User: The target is a bacterial DUF433 domain-containing protein.

Target sequence: MGNNLITISPEIMGGTPVFGGTRVPVQTLFEYLEAGDTIDDFLDGFPTVTREQVVAVLETAKVRVLTEVR

Starting nanobody binder, numbered sequentially along the chain: EVQLVESGGGLVQPGGSLRLSCAASGFEFKRHISIHWVRRAPGKGEELVARIGLRDLDTYYADSVKGRFTISADISKNTAYLQMNSLRVEDTAVYYCARGASIYYGGDYSYYLHHWGQGTLVTVSS

The two are predicted to dock like this:
């Protein structure tokens, strides 16, 4: 699997980080969750994103948070 | 098994009114959803006519219909509506209901519309 989880390209939404293979900003996932929506709500609205991609982004954020806590 | 079924199209004289309905099944209207009305006139491409996001109830209208058309949604009936007033011959088209996410991105709206109805024909003619 050579696909990047997150793609940053000036040709895609002006360089906004998106889920790889999509035009869906990674920020949008967090906006949904912060507003109280579920992962299923997000995937329903943006079906070009897979659950595996969502979980991978969340795991990355989880690791980052847990390694920054002292 | 997400389905959208349009109704309310028909023949109407210029200056008349029609109300289109978009009944949804296989999902419930929730705040992460937006409903769009898109029309296709014979020999022409698609035009986004109106959109309503259910998160903030914000709306969009094409300049060609602004002030004449009103989009609304009744969450309890799982149905969206397009009230079309002061109809003109150039409003003749097949009108499609489509579902997307409530958050808006400019440019190619069709990338974000994954569920479409079959369409309902509106003919405006004397």
């Amino acid at each position: 699997m050579g696909n990047n989880l997150i793609t940053i390209s000036p040709e895609i939404m002006g360089g906004t980080p998106v889920f790889g293979g999509t035009r869906v900003p990674v920020q949008t996932l967090f906006e949904y969750l912060e507003a109280g929506d579920t992962i299923d709500d997000f995937l329903d609205g943006f079906p070009t994103v897979t659950r595996e991609q969502v979980v991978a982004v969340l795991e990355t954020a989880k690791v980052r948070v847990l390694t920054e806590v002292r | 098994e997400v389905q959208l079924v349009e109704s309310g199209g028909g023949l109407v004289q210029p200056g008349g009114s029609l109300r289109l309905s978009c009944a949804a099944s296989g999902f419930e209207f929730k705040r992460h959803i937006s409903i769009h009305w898109v029309r296709r006139a014979p020999g022409k491409g698609e035009e986004l006519v109106a959109r309503i996001g259910l998160r903030d109830l914000d709306t969009y209208y094409a300049d060609s219909v602004k002030g004449r058309f009103t989009i609304s949604a009744d969450i309890s009936k799982n149905t969206a509506y397009l009230q079309m007033n002061s109809l003109r011959v150039e409003d003749t088209a097949v009108y499609y209901c489509a579902r997307g996410a409530s958050i808006y991105y400019g440019g190619d709206y069709s990338y974000y519309l994954h569920h479409w109805g079959q369409g309902t024909l509106v003919t405006v003619s004397s």

Model: Every structure and outcome here comes from computational prediction, not from an assay.

User: Does H32D in the binder reduce predicted binding to the target?

Model: Yes, it reduces predicted binding. This CDR1 edit replaces histidine with an acid, but neither version is placed reliably on the target, so no contact explains the drop. The starting design remains the parent, the best design so far, on which each mutant is built.

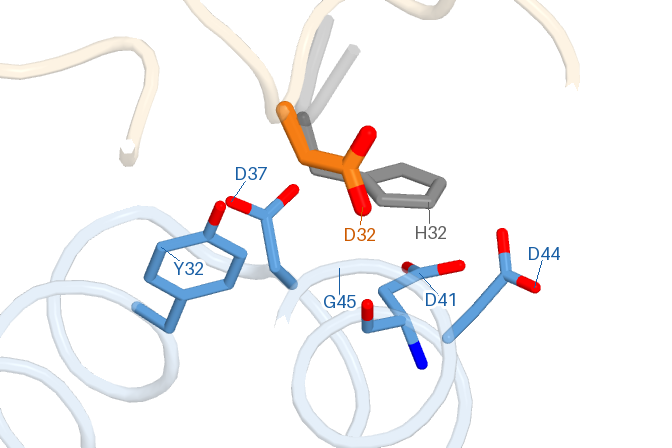
Binder edit H32D is shown with the old side chain gray, the new one orange, and target Y32, D37, D41, D44 and G45 blue. Only one of the repeated predictions is pictured each time, with dashes for its possible hydrogen bonds; only those that persist from model to model count as bonds in the text.

User: Suppose I33F were introduced. What would happen to binding?

Model: Little change is expected. With either an aliphatic or an aromatic side chain at this CDR1 position, the binding mode stays uncertain. The parent keeps I33.

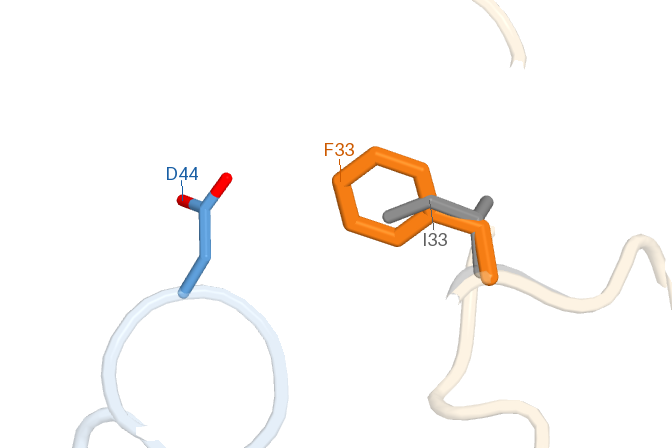
I33F is shown with target D44.

User: Tell me whether H114M affects how the binder binds the target.

Model: It doesn't appear to in the predictions. Methionine at this CDR3 position leaves the docking unresolved, and it is not kept.

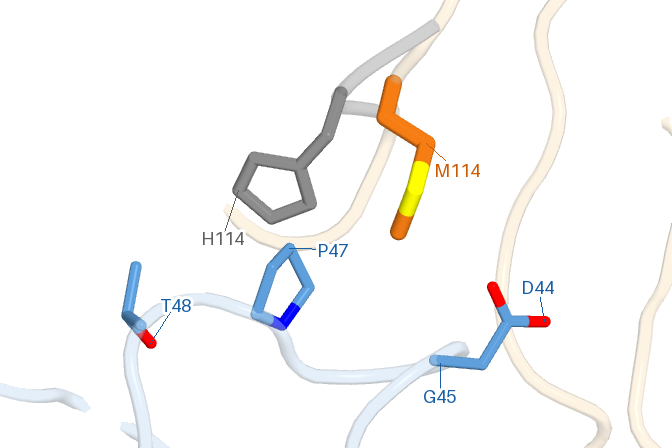
H114M is shown with target D44, G45, P47 and T48.

User: Would R31K likely compromise the binder's hold?

Model: Yes, the predicted hold weakens. The edit preserves a positive charge in CDR1, and without a dependable pose the cause is unclear. R31 stays.

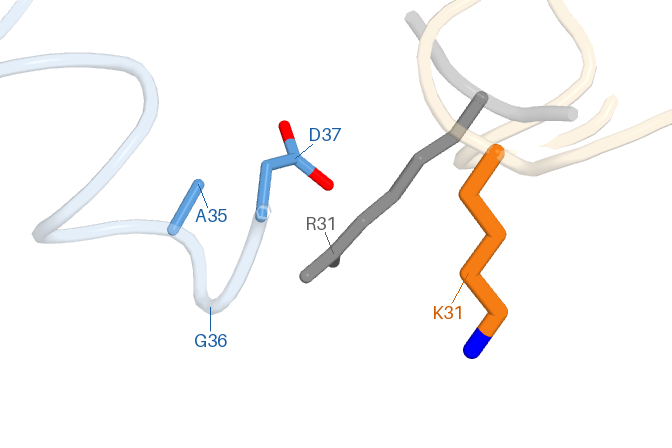
R31K is shown with target A35, G36 and D37.

User: Is the I103S mutant predicted to bind less well than the parent?

Model: No, comparable binding is expected. A small polar side chain replaces a hydrophobic one in CDR3, but neither design has a settled interface to interpret. The parent is unchanged.

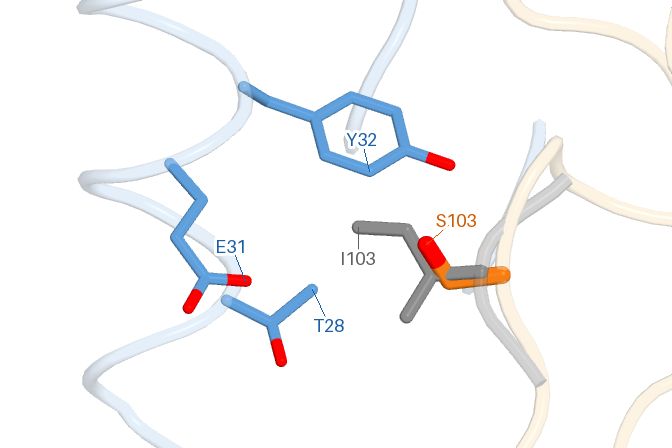
I103S is shown with target T28, E31 and Y32.

User: Is the binder predicted to bind the target better with S102L?

Model: Yes, it is predicted to bind better. A credible pose now emerges, with the backbone of L102 in CDR3 hydrogen bonding to target Y32. Serine has the same backbone, so leucine may help indirectly, by shaping the loop or adding hydrophobic surface near the tyrosine. This mutant becomes the parent.

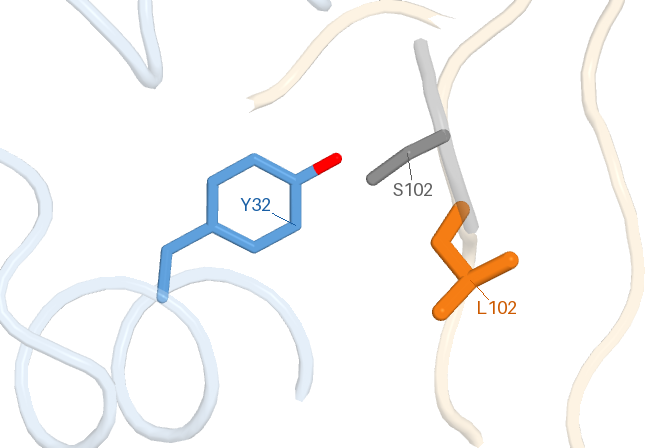
S102L is shown with target Y32.

User: Does R99N reduce modelled binding to the target?

Model: Yes, predicted binding falls sharply. In CDR3, R99 forms a salt bridge with target D44 and hydrogen bonds to its backbone. With asparagine, the binder no longer has a reliable placement, which suggests that arginine's charge and reach anchor it. R99 is retained.

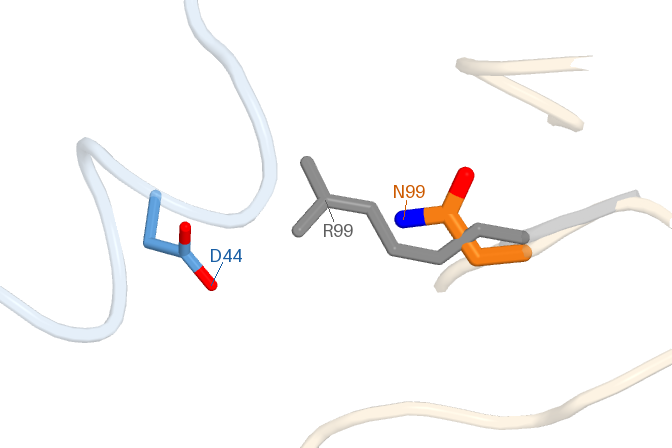
R99N is overlaid on the parent's pose beside target D44.

User: Suppose I103S were introduced into this parent, which carries L102. What would happen?

Model: Predicted binding would change little. Binder I103 rests against target P25 and F46, while serine keeps the F46 contact, gives up P25 and hydrogen bonds to target T28. The new bond may offset the lost packing in this background. The edit is not adopted.

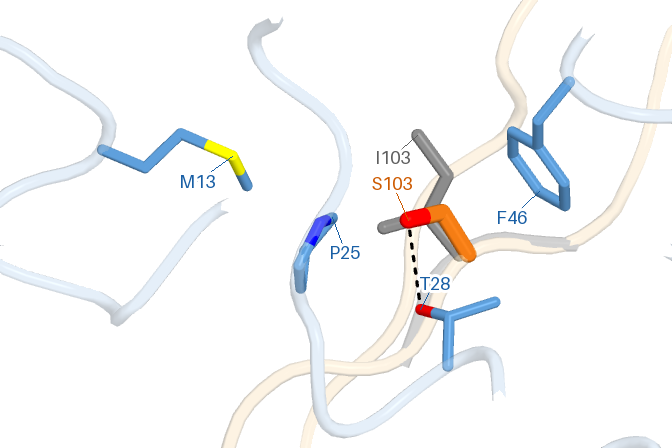
I103S is shown with target M13, P25, T28 and F46.

User: Tell me whether A101V affects binding.

Model: It seems to: modelled binding improves. Both side chains sit against target G45 and F46, and valine's extra methyl groups plausibly fill that space better. Elsewhere, binder R55 gains a hydrogen bond to the backbone of target A35 and binder Y104 meets target Q27, while binder Y112 leaves F46. A101V joins S102L in the parent.

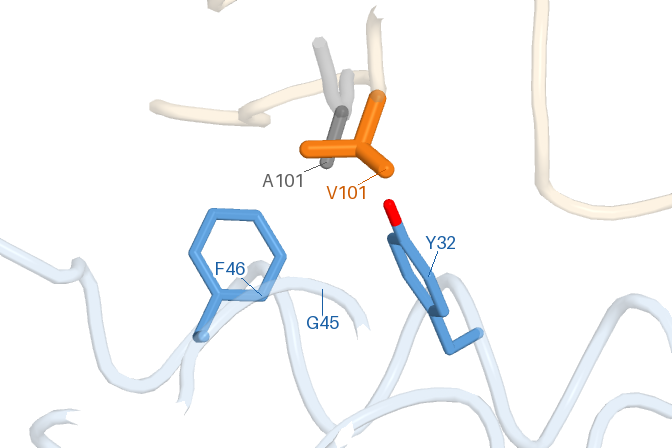
A101V is shown with target Y32, G45 and F46.

User: Would H114Y likely compromise the hold on the target?

Model: Yes, severely, according to the prediction. Binder H114 lies against target G45 and hydrogen bonds to its backbone, whereas tyrosine keeps only the bond. Binder Y105 gains contact with target P25, but the R55 and Y104 contacts that came with A101V disappear. The larger ring may shift the fit, so H114 stays.

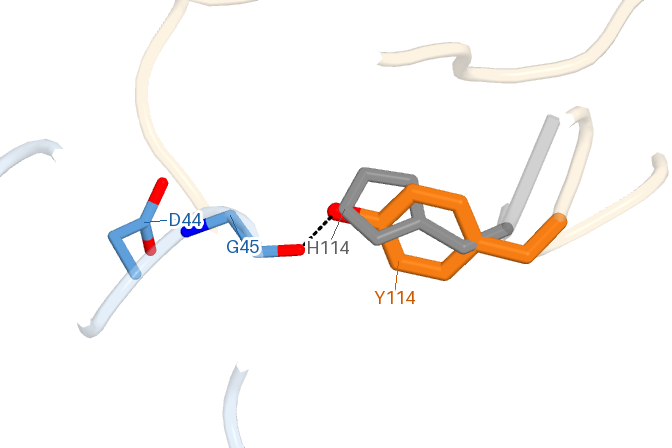
H114Y is shown with target D44 and G45.

User: Would the R55W+G106V mutant be expected to bind less well than the parent?

Model: Yes, weaker binding is predicted. In CDR2, R55 bonds to the backbone of target A35 and forms a salt bridge with target D37, while tryptophan finds no lasting partner. In CDR3, V106 preserves glycine's backbone hydrogen bond to target Q27. Losing arginine is a plausible cause, but the edits are not tested separately. Neither is kept.

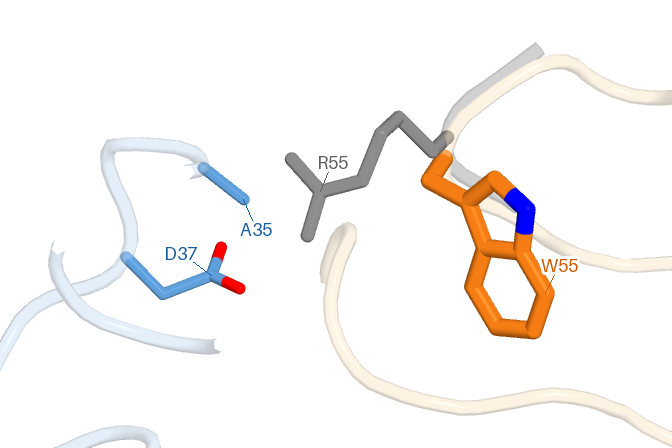
R55W is shown with target A35 and D37.

User: Is the binder expected to bind better with L54F+L57G?

Model: Yes, computed binding is better. Neither CDR2 position touches the target consistently before or after, so direct contacts do not explain it. Binder Y105 gains packing against target P25, and binder R55 loses its bond to target A35. An effect on loop shape is possible, though neither edit can be credited alone. Both enter the parent.

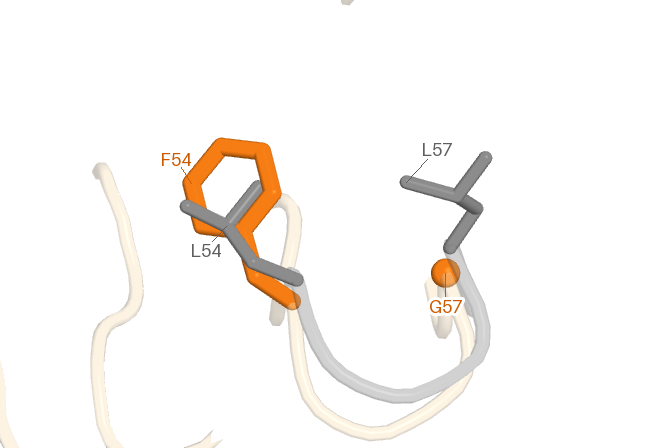
L54F+L57G is shown, with no target residue close enough to draw.

User: Does V101Y+I103L reduce computed binding to the target?

Model: Yes, it greatly reduces predicted binding. Y101 keeps valine's contacts with target G45 and F46 and also reaches Y32 and D44, hydrogen bonding to the latter. L103 holds on to target F46 but loses P25. Meanwhile, binder H32 and R99 lose hydrogen bonds to D44. Tyrosine may crowd out these partners, although the leucine could also be responsible. The parent stands.

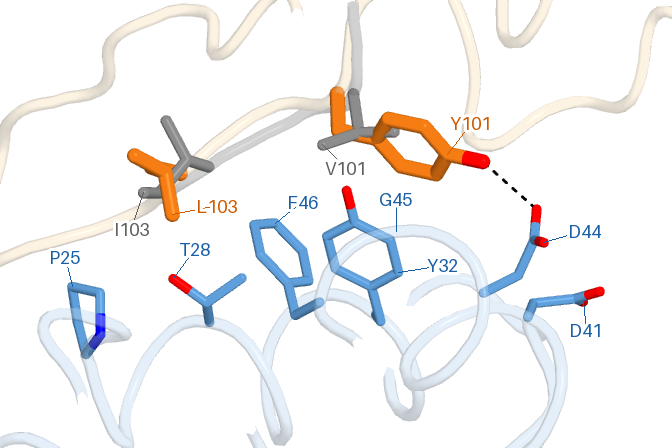
V101Y+I103L is shown with target residues including P25, Y32, D44, G45 and F46.

User: Suppose K30Y were introduced. What would happen to binding?

Model: It is predicted to weaken drastically. K30 in CDR1 makes a salt bridge with target D41, which neutral tyrosine cannot replace, and the mutant has no trustworthy pose. That charge pair seems to help orient the binder, and K30 remains.

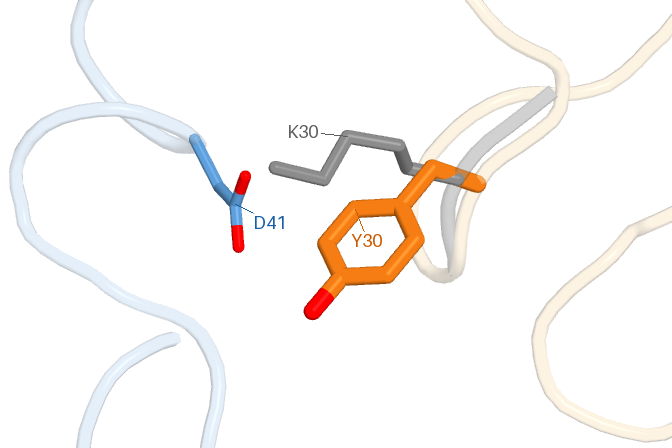
K30Y is overlaid on the parent's pose beside target D41.

User: Tell me whether E28T affects binding.

Model: It seems to: predicted binding weakens. Neither glutamate nor threonine at this CDR1 position makes a persistent target contact, so the interface offers no explanation. E28 is kept.

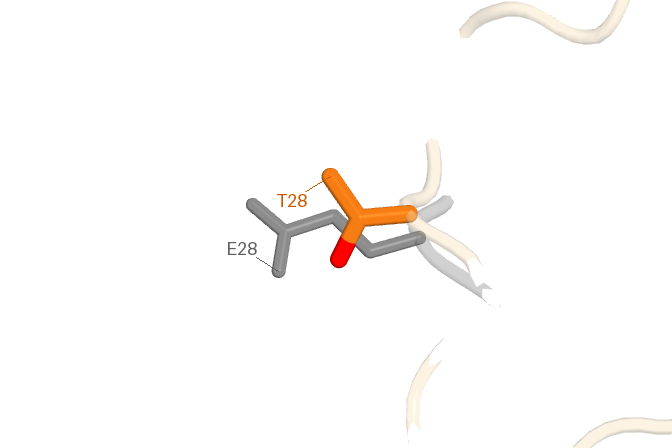
E28T is shown, with no target residue close enough to draw.

User: Would I103S likely compromise the hold of the current parent?

Model: Yes, a large loss is expected. Serine again exchanges packing against target P25 for a hydrogen bond to T28 while still touching F46. This time, binder R99 also loses its bond to the backbone of target D44, and binder Y104 and H114 lose packing against target Q27 and G45, respectively. The interface may have come to depend on isoleucine as other edits accumulated, so earlier tolerance is a poor guide. I103 stays.

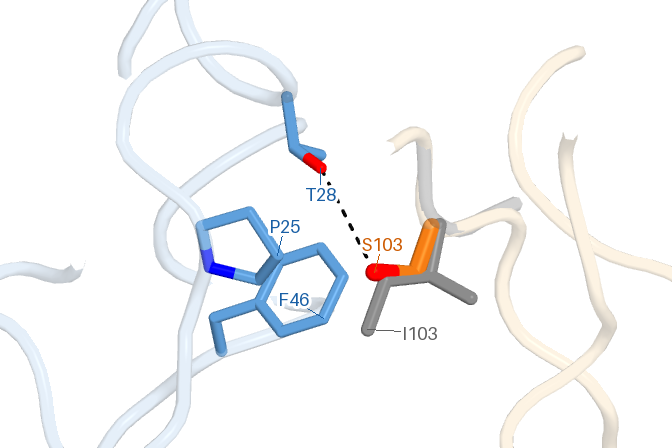
I103S is shown with target P25, T28 and F46.

User: Is the I33R+L102I mutant expected to bind less well than the parent?

Model: Yes, its predicted binding is weaker. Binder I33 only grazes target D44, whereas arginine forms a salt bridge with it and bonds to the backbone of target D41. I102 keeps the backbone hydrogen bond to target Y32 but lacks leucine's packing there. Binder H32 trades its D41 packing and D44 bond for a bond to target D37, binder R31 meets target A35, and binder Y105 leaves target P25. The gains apparently fail to cover the losses, though neither edit is isolated. Both are dropped.

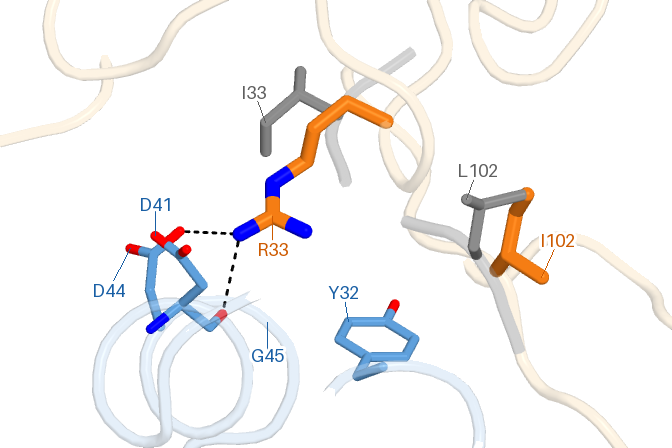
I33R+L102I is shown with target Y32, D41, D44 and G45.

User: Which design is best overall?

Model: The one carrying L54F+L57G+A101V+S102L. Its predicted binding is far better than the starting design's, with moderate confidence in the modelled interface.

Final sequence: EVQLVESGGGLVQPGGSLRLSCAASGFEFKRHISIHWVRRAPGKGEELVARIGFRDGDTYYADSVKGRFTISADISKNTAYLQMNSLRVEDTAVYYCARGVLIYYGGDYSYYLHHWGQGTLVTVSS

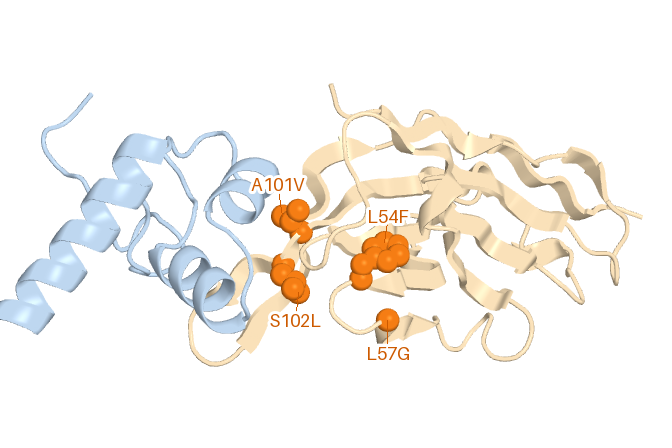
The final complex is shown with the target pale blue, the binder pale orange and the side chains that differ from the start as orange spheres.

User: What does this target want from a binder?

Model: The predictions favor positive and polar partners for its acidic helix: binder K30 for target D41, binder R99 for target D44, and binder H32 hydrogen bonding to both.

They also favor closely fitted hydrophobic side chains in CDR3: V101 against target G45 and F46, L102 against target Y32, and I103 against target P25 and F46. Binder Y104 adds aromatic packing along target Q27, T28, E31 and Y32, and binder Y105 covers target M13 and P25. Backbone hydrogen bonds from binder L102, Y104 and G106 secure the loop, and histidine at 114 fits against target G45. In CDR2, F54 and G57 are favored as a pair.

The predictions argue against removing the binder's charges at 30 or 99, placing tyrosine at 114 or, in the final design, shrinking I103 to serine. H32D, R31K and E28T are disfavored for unclear reasons, and R55W+G106V, V101Y+I103L and I33R+L102I as pairs. Those last two suggest avoiding new contacts with target D44 that come at the cost of its existing partners.